# Stepwise mutation of a nanobody against an XRE family transcriptional regulator

The target was an XRE family transcriptional regulator from Actinomycetes.

Target sequence: MNERLRRSMHRAGHDIASLAEAVGVSSKSVERWLTGSAPYPRTRFKVAALVGMDEGYLWPDSVDGASLAGAEIVSIYPRRNDVPGDLWTDLLRSTERNVDLLAFAGLFLTEEHSEWLPTLARKADGDVRVRLLLGDPDGIQLAARDTEYRICGGVAGRVSAVLSYYKNDMPDSVEIRLHDTPLYNSIYRFDDDIVINTHAYGLLAAYTPTMHIRRMDGAYFNTYLESFERVWGASRAVERDAR

Starting nanobody (VHH), numbered sequentially along the chain: QVQLVESGGGLVQAGGSLRLSCAASGRISRNNPMGWYRQAPGKQRELVAAIFTDEYSQYGDFVKGRFTISRGNAKNTVYLQMNSLSVEDTAVYYCAAASPEARDAEIYSGKGIDYWGQGTQVTVSS

Modelled complex:
């Protein structure tokens, strides 16, 4: 039963017969809409106008924009630790254009995947643009995250270790920047695939929800890519030693 | 050693369109943000559009959806499609390339620009 439609019809002064006549359909069609079927998009527009409500209010599951965004979701993992280990390396190996990483540290990539650093270096040598956007060890936001986790300096130590790995092992073409943002999400982008690790207050990133999104014409991929670009544009470059 | 060469400027009637092109030579890659700036007589040079990646561009407020910046398939060419032109768009238009390390605010202000083109005149007649 679509109660939103039924109530909206009543408030607008329509019964089944009068709405059917106004829309130009059979009363049987309106009965089907009330029992859970959705009209075609053109008809949804007419009905919404006649009852003075938004299509999204009347049919929340049938809005085309929401359908496109939902189609971008490849997988949802309850925790980052539930992401299959080979997904990270498979996404990296298939990358032809861009690797973008936004995190405080992302230490799990360098410690849990022995092929991560060598493969990333080969991609950077092979014309893949690699952008690493890590938390500022001296930043206010990283310090706040340490306090939130009740870890005395632990996040800063992880960033220092990761910076050492990337500075020593990566070609000069790899761009490394530091950000001082709250890090509402860690973002791991591989061409048209993006993996999002959402922050939940007080929970370590390994234990918080993680979502794999593949680019289509919906809003999800582009929202997180724009978020990455905004952080990148406000961040500071890391000086690379000429060793 | 880096040279930026603009083309496509000229005279156009109000409401018309122009497409500016900028060919970069030397050590410029798609990692260098590139853009278009303009300067009318007696006014400060202002950002028209910047392309930071093939997927991320920014525009000056006055553009209001009329112009589009893009890169060509060759990574060293940048275009500015200008539609619905008005007399207020009359200016010298400059191609620019920024350091890959420049922050967005430096690019918006013009301070992060390493290389400028010679400029091309766009004149919009009423």
């Amino acid at each position: 039963m679509n109660e939103r439609l039924r109530r909206s019809m009543h408030r607008a002064g329509h019964d089944i017969a009068s709405l059917a006549e106004a829309v130009g359909v059979s009363s049987k069609s309106v009965e089907r809409w009330l029992t859970g079927s959705a009209p075609y998009p053109r008809t949804r527009f007419k009905v919404a106008a006649l009852v003075g409500m938004d299509e999204g209010y009347l049919w929340p599951d049938s809005v085309d924009g929401a359908s496109l965004a939902g189609a971008e979701i490849v997988s949802i993992y309850p925790r980052r630790n539930d992401v299959p280990g080979d997904l990270w390396t498979d996404l990296l190996r298939s990358t032809e254009r861009n690797v973008d990483l936004l995190a405080f540290a992302g230490l799990f990539l360098t410690e849990e995947h022995s092929e991560w650093l060598p493969t990333l270096a080969r991609k950077a040598d092979g014309d893949v643009r690699v952008r690493l956007l890590l938390g500022d060890p001296d930043g206010i936001q990283l310090a706040a995250r340490d306090t939130e986790y009740r870890i005395c300096g632990g996040v800063a130590g992880r960033v220092s270790a990761v910076l050492s790995y990337y500075k020593n092992d990566m070609p000069d073409s790899v761009e490394i920047r530091l950000h001082d943002t709250p890090l509402y999400n860690s973002i791991y982008r591989f061409d048209d695939d993006i993996v999002i690790n959402t922050h939940a207050y007080g929970l370590l990133a390994a234990y918080t929800p993680t979502m794999h999104i593949r680019r289509m014409d919906g809003a999800y991929f582009n929202t997180y890519l724009e978020s990455f670009e905004r952080v990148w544009g406000a961040s500071r470059a890391v000086e690379r030693d000429a060793r | 050693q880096v040279q930026l060469v603009e083309s496509g400027g000229g005279l156009v009637q109000a409401g018309g369109s122009l497409r500016l092109s900028c060919a970069a030579s030397g050590r410029i890659s798609r990692n260098n943000p590139m853009g278009w700036y303009r300067q009318a007589p007696g006014k400060q040079r202002e950002l028209v559009a910047a392309i930071f990646t093939d997927e991320y561009s920014q525009y000056g407020d006055f553009v209001k959806g009329r112009f589009t910046i893009s890169r060509g398939n060759a990574k060293n060419t940048v275009y500015l499609q200008m539609n619905s032109l008005s007399v207020e768009d009359t200016a010298v238009y400059y191609c620019a390339a920024a350091s890959p390390e420049a922050r967005d605010a430096e690019i918006y202000s013009g301070k992060g620009i390493d290389y400028w083109g010679q400029g091309t005149q766009v004149t919009v007649s009423s």

None of these binders was made or assayed; all structures and effects on binding are predictions.

## Step 1: Thr53→Ser and Tyr108→Leu

Together, Thr53→Ser in CDR2 and Tyr108→Leu in CDR3 were predicted to improve binding over the starting nanobody. Thr53 had only grazed target Arg129, Arg131 and Glu229, whereas Ser53 formed a hydrogen bond with Glu229. Position 108 made no consistent target contact as either tyrosine or leucine. Elsewhere, binder Arg30 in CDR1 gained a hydrogen bond to the backbone of target Asp127 and came to rest against Arg129.

Removing the threonine methyl group may have let the hydroxyl turn toward the carboxylate, although neither mutation was tried alone. Both were carried forward in the running best.

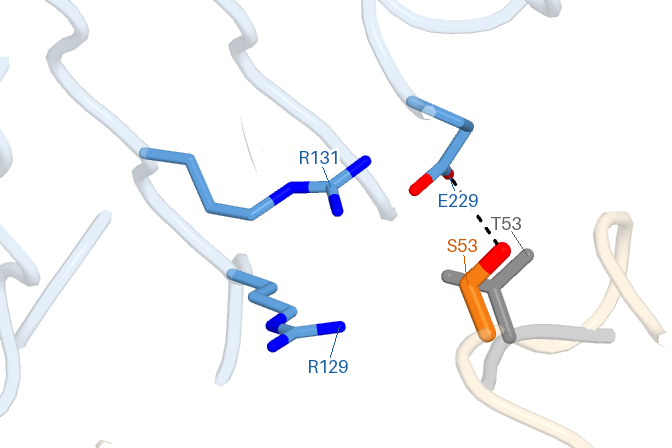
Thr53→Ser is shown with target Arg129, Arg131 and Glu229, with the old side chain in gray, the new one in orange and target residues in blue. These views use one predicted model apiece and draw its polar contacts as dashes; the text counts only contacts that most of the models share.

## Step 2: Asp54→Glu

The CDR2 mutation Asp54→Glu left predicted binding essentially unchanged. Neither side chain engaged the target steadily in this background, so adding a methylene while keeping the negative charge apparently offered little to gain or lose. The running best kept Asp54.

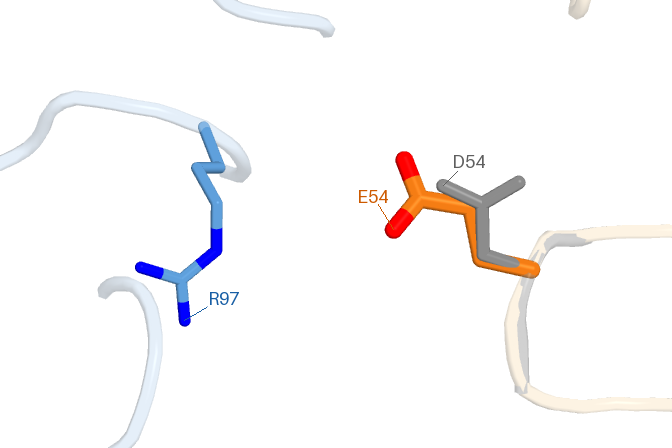
Asp54→Glu is shown with target Arg97.

## Step 3: Glu101→Ser

With Glu101→Ser in CDR3, the nanobody was a better predicted binder. Glu101 had lain against target Ala237, while the shorter serine only brushed Ala237 and Arg177. No new interaction explained the gain. One possibility is that the glutamate, which had formed no salt bridge, was costly to accommodate and to strip of water at this spot. The Ser101 variant became the running best.

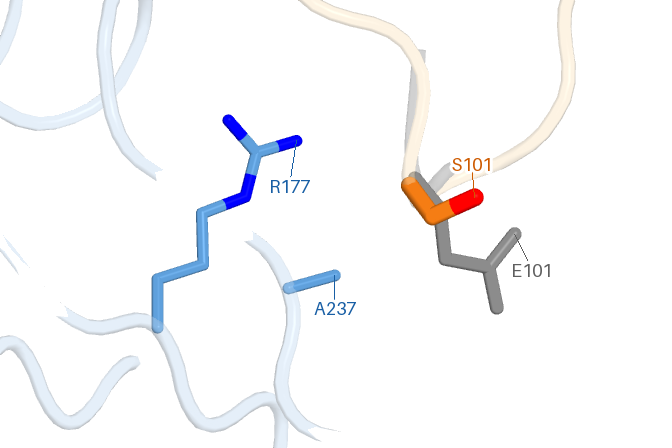
Glu101→Ser is shown with target Arg177 and Ala237.

## Step 4: Ser101→Tyr

At the same CDR3 position, Ser101→Tyr was predicted to impair binding. Tyrosine restored the packing against target Ala237, and binder Arg103 gained contact with target Ala234, yet these additions brought no net benefit. Both larger residues tried here, glutamate and tyrosine, pressed against Ala237 and fared worse than serine, which suggested that the site suited a small side chain. Ser101 was retained.

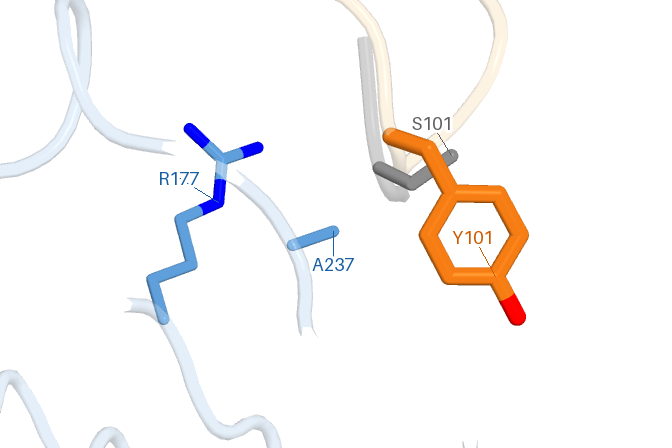
Ser101→Tyr is shown with target Arg177 and Ala237.

## Step 5: Arg103→Ser

Arg103→Ser in CDR3 produced a far poorer predicted binder. In the running best, Arg103 donated a hydrogen bond to the backbone of target Ser235, just past the end of a helix. The variant could not be placed reliably on the target, so its contacts were unknown. Arginine carries several hydrogen-bond donors on a long, flexible chain, and serine probably lacked the reach to replace it. The mutation was discarded.

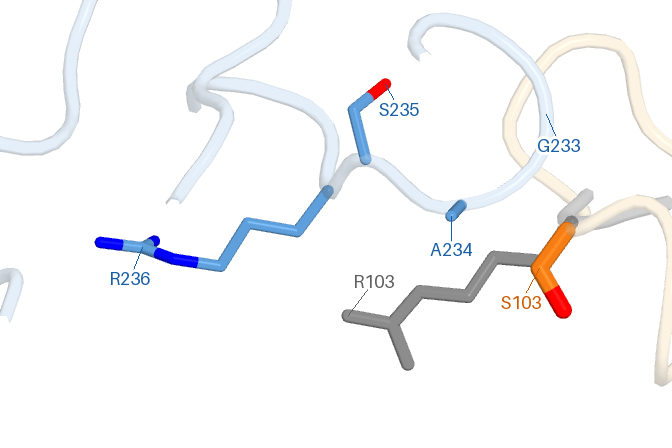
Arg103→Ser is shown with target Gly233, Ala234, Ser235 and Arg236.

## Step 6: Arg103→Pro and Asp104→Trp

The CDR3 pair Arg103→Pro and Asp104→Trp was predicted to impair binding severely. Beforehand, Arg103 had bonded to target Ser235, and Asp104 had sat against target Gly233, the two sharing a main-chain hydrogen bond. Afterward, no dependable binding geometry emerged.

Proline removed the arginine's donors and may also have distorted the adjacent backbone pairing. Because losing Arg103 alone had already been very damaging, this step said little about tryptophan at position 104. Neither mutation was kept.

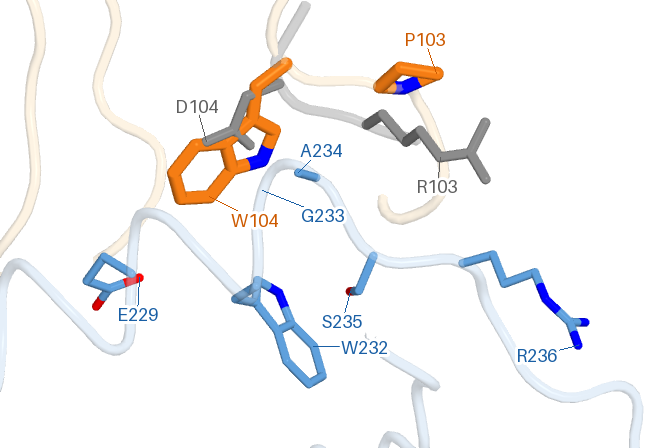
Arg103→Pro and Asp104→Trp are shown with target Glu229 and the segment from Trp232 to Arg236.

## Step 7: Glu55→Asp

Shortening a CDR2 side chain through Glu55→Asp gave a much poorer predicted binder. Glu55 had formed salt bridges with target Arg189 and Arg215 and leaned on Leu225, despite the nearby negative charge of target Asp192. The aspartate variant had no well-defined position on the target.

Since the charge was preserved, geometry was the likely cause: with one methylene fewer, the carboxylate may have been unable to reach both arginines. The running best kept Glu55.

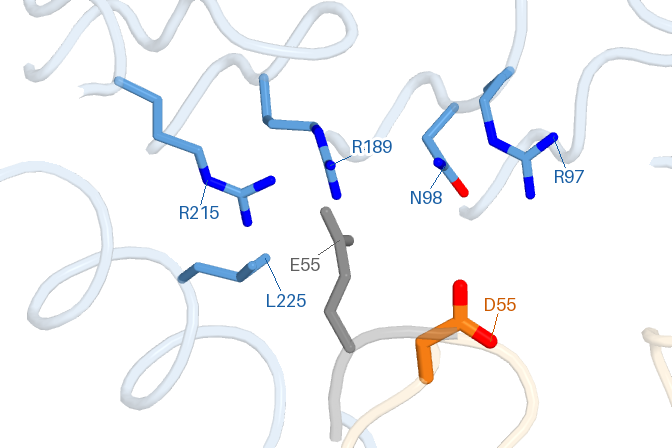
Glu55→Asp is overlaid on the earlier design's pose, with target Arg97, Asn98, Arg189, Arg215 and Leu225.

## Step 8: Tyr56→Arg

Tyr56→Arg, also in CDR2, was predicted to impair binding greatly. The tyrosine had rested against Glu229 on a target helix, and its replacement left the arrangement of the complex uncertain. Although arginine might seem a natural partner for glutamate, the result suggested that the packing surface of the ring mattered more than an opposite charge. Tyr56 stayed in place.

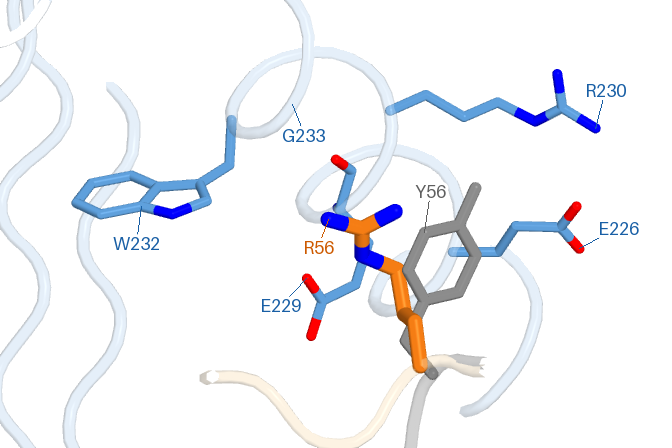
Tyr56→Arg is overlaid on the earlier design's pose, with target Glu226, Glu229, Arg230, Trp232 and Gly233.

## Step 9: Ala102→Trp and Arg103→Trp

The variant carrying Ala102→Trp and Arg103→Trp in CDR3 was a far poorer predicted binder. In the running best, the Ala102 backbone was hydrogen-bonded to target Arg177, and Arg103 to the backbone of target Ser235. No trustworthy contacts could be assigned to the tryptophans. Two adjacent indole rings may have crowded the loop, but removing Arg103 could have been sufficient by itself. Both mutations were dropped.

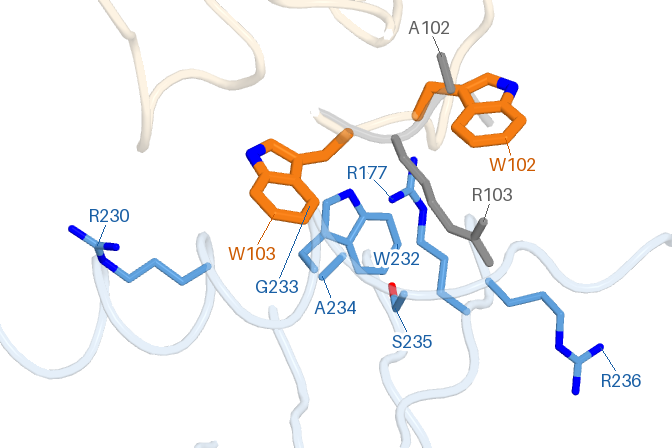
Ala102→Trp and Arg103→Trp are overlaid on the earlier design's pose, with target Arg177, Arg230 and the segment from Trp232 to Arg236.

## Step 10: Asp104→Tyr

Asp104→Tyr in CDR3 was predicted to improve binding. Tyrosine preserved the packing and main-chain hydrogen bond that aspartate had made with target Gly233, while adding packing against Trp232 and a hydrogen bond to Glu229. An aromatic ring tipped with a hydroxyl plausibly suited this helix because it could cover nonpolar surface and reach a carboxylate at once.

Other contacts shifted too. Binder Arg30 stopped resting on target Arg129 and gained a hydrogen bond to the backbone of target Arg97, while binder Asp54 gained one to target Asn98. Binder Glu55 was no longer close to the like charge of target Asp192, and binder Arg103 lost its bond to target Ser235. The benefit may therefore have been spread across the interface. This variant became the running best.

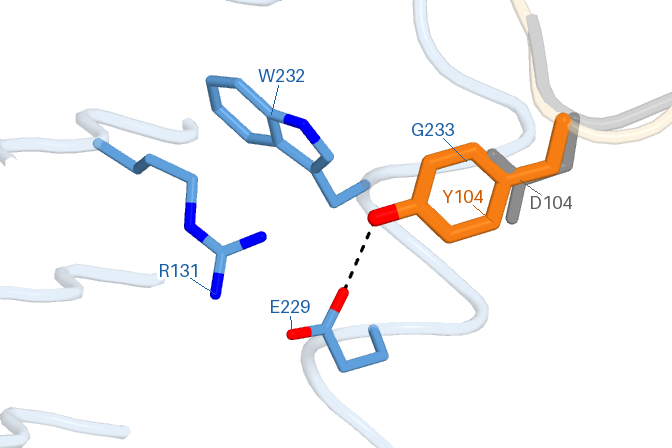
Asp104→Tyr is shown with target Arg131, Glu229, Trp232 and Gly233.

## Step 11: Ala102→Ser

Predicted binding was about the same after Ala102→Ser in CDR3. Both residues bonded to target Arg177 through their backbone, which probably explained why an added side-chain hydroxyl made little difference. Ala102 remained in the running best.

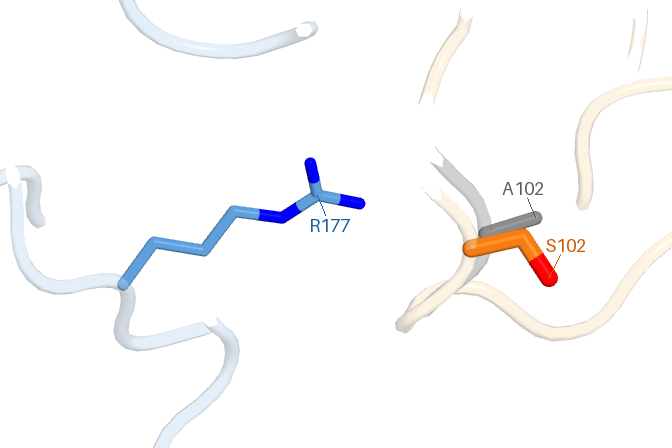
Ala102→Ser is shown with target Arg177.

## Step 12: Arg30→Ser and Asp54→Ala

Combining Arg30→Ser in CDR1 with Asp54→Ala in CDR2 yielded a poorer predicted binder. Arg30 had hydrogen-bonded to the backbones of target Arg97 and Asp127 and lain against Arg97 despite their shared positive charge; Ser30 merely skimmed target Arg129. Asp54, which by then formed a salt bridge with target Arg97 and a hydrogen bond with Asn98, gave way to an alanine with no lasting contact.

Both mutations thus removed polar interactions around the same target loop, and their contributions could not be separated. Neither was carried forward.

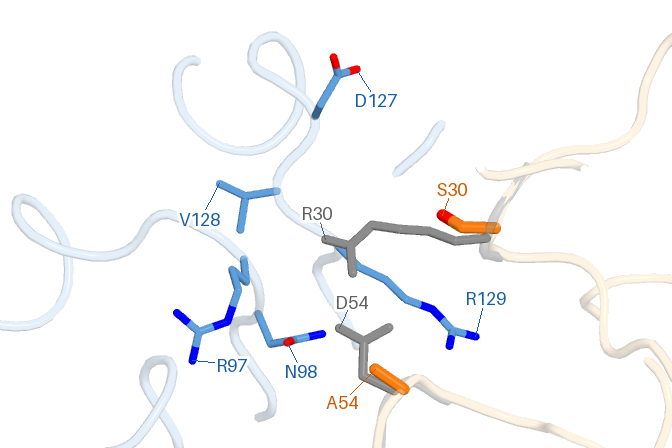
Arg30→Ser and Asp54→Ala are shown with target Arg97, Asn98, Asp127, Val128 and Arg129.

## Step 13: Tyr56→Lys

The CDR2 mutation Tyr56→Lys was predicted to impair binding sharply. Without the tyrosine that had lain against target Glu229, the nanobody had no convincing modelled orientation. Lysine behaved like arginine before it, supporting the inference that a flexible cation could not stand in for the ring, although lost packing and added charge could each have contributed. The running best was unchanged.

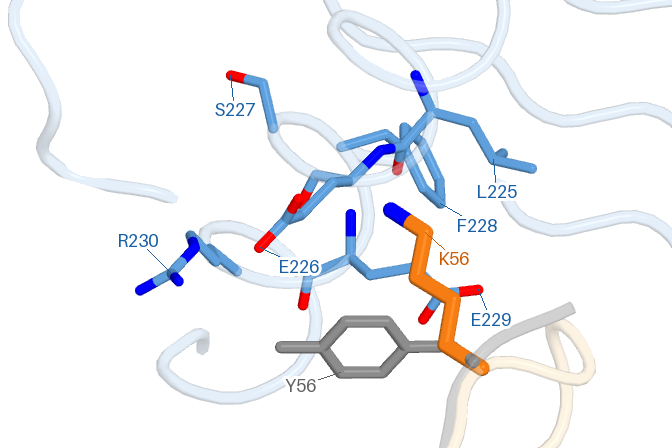
Tyr56→Lys is overlaid on the earlier design's pose, with the target segment from Leu225 to Arg230.

## Step 14: Arg30→Ser and Tyr56→His

Arg30→Ser in CDR1, paired with Tyr56→His in CDR2, made the nanobody a much poorer predicted binder. The original residues had supplied hydrogen bonds to target Arg97 and Asp127 and packing against target Glu229, respectively; the variant's placement was too uncertain to interpret. The milder loss in step 12, which also included Arg30→Ser, hinted that the smaller, more polar histidine ring was a poor substitute for tyrosine, but that mutation was not isolated. Both were discarded.

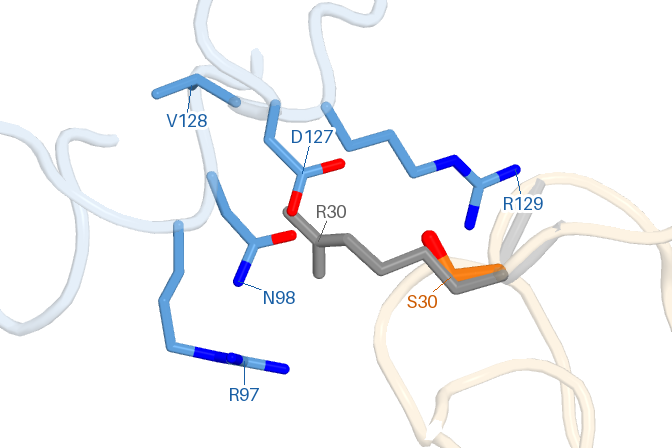
Arg30→Ser is overlaid on the earlier design's pose, with target Arg97, Asn98, Asp127, Val128 and Arg129.

## Final design: Thr53→Ser, Glu101→Ser, Asp104→Tyr and Tyr108→Leu

The running best from step 10 was the best design overall. It was a far better predicted binder than the starting nanobody, and its interface was modelled with confidence.

Final sequence: QVQLVESGGGLVQAGGSLRLSCAASGRISRNNPMGWYRQAPGKQRELVAAIFSDEYSQYGDFVKGRFTISRGNAKNTVYLQMNSLSVEDTAVYYCAAASPSARYAEILSGKGIDYWGQGTQVTVSS

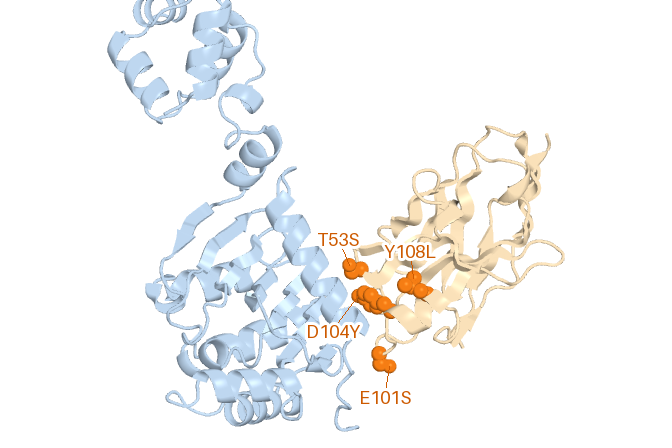
The whole final complex is shown with the target in pale blue, the binder in pale orange and the side chains that differ from the start as orange spheres.

## What the predictions favored

Along the target helix bearing Glu229, the predictions favored aromatic packing and neutral hydrogen-bond donors. Binder Tyr56 lay against Glu229, Ser53 and Tyr104 hydrogen-bonded to it, and Tyr104 also covered target Trp232 and Gly233. At the helix end, arginine was preferred at binder position 103, where it finally bonded to the backbone of target Ala234. Target Arg189 and Arg215 were best served by an acid of glutamate's length at binder position 55.

Around target Arg97, Asn98 and Asp127, the predictions favored keeping the binder pair Arg30 and Asp54. Binder Asn31 and the Phe52 backbone also bonded to target Arg129, and framework Lys75 formed a salt bridge with target Asp127, though these three positions were never varied. Target Arg177 was held by the backbones of binder Pro100 and Ala102, with a small serine preferred between them and either alanine or serine accepted at 102.

The changes to avoid, according to the predictions, were shortening Glu55, exchanging Tyr56 for a cation, replacing Arg103 and enlarging residue 101. Neither a matching charge nor an extra contact was enough on its own to improve predicted binding; side-chain length and shape apparently had to suit the site as well.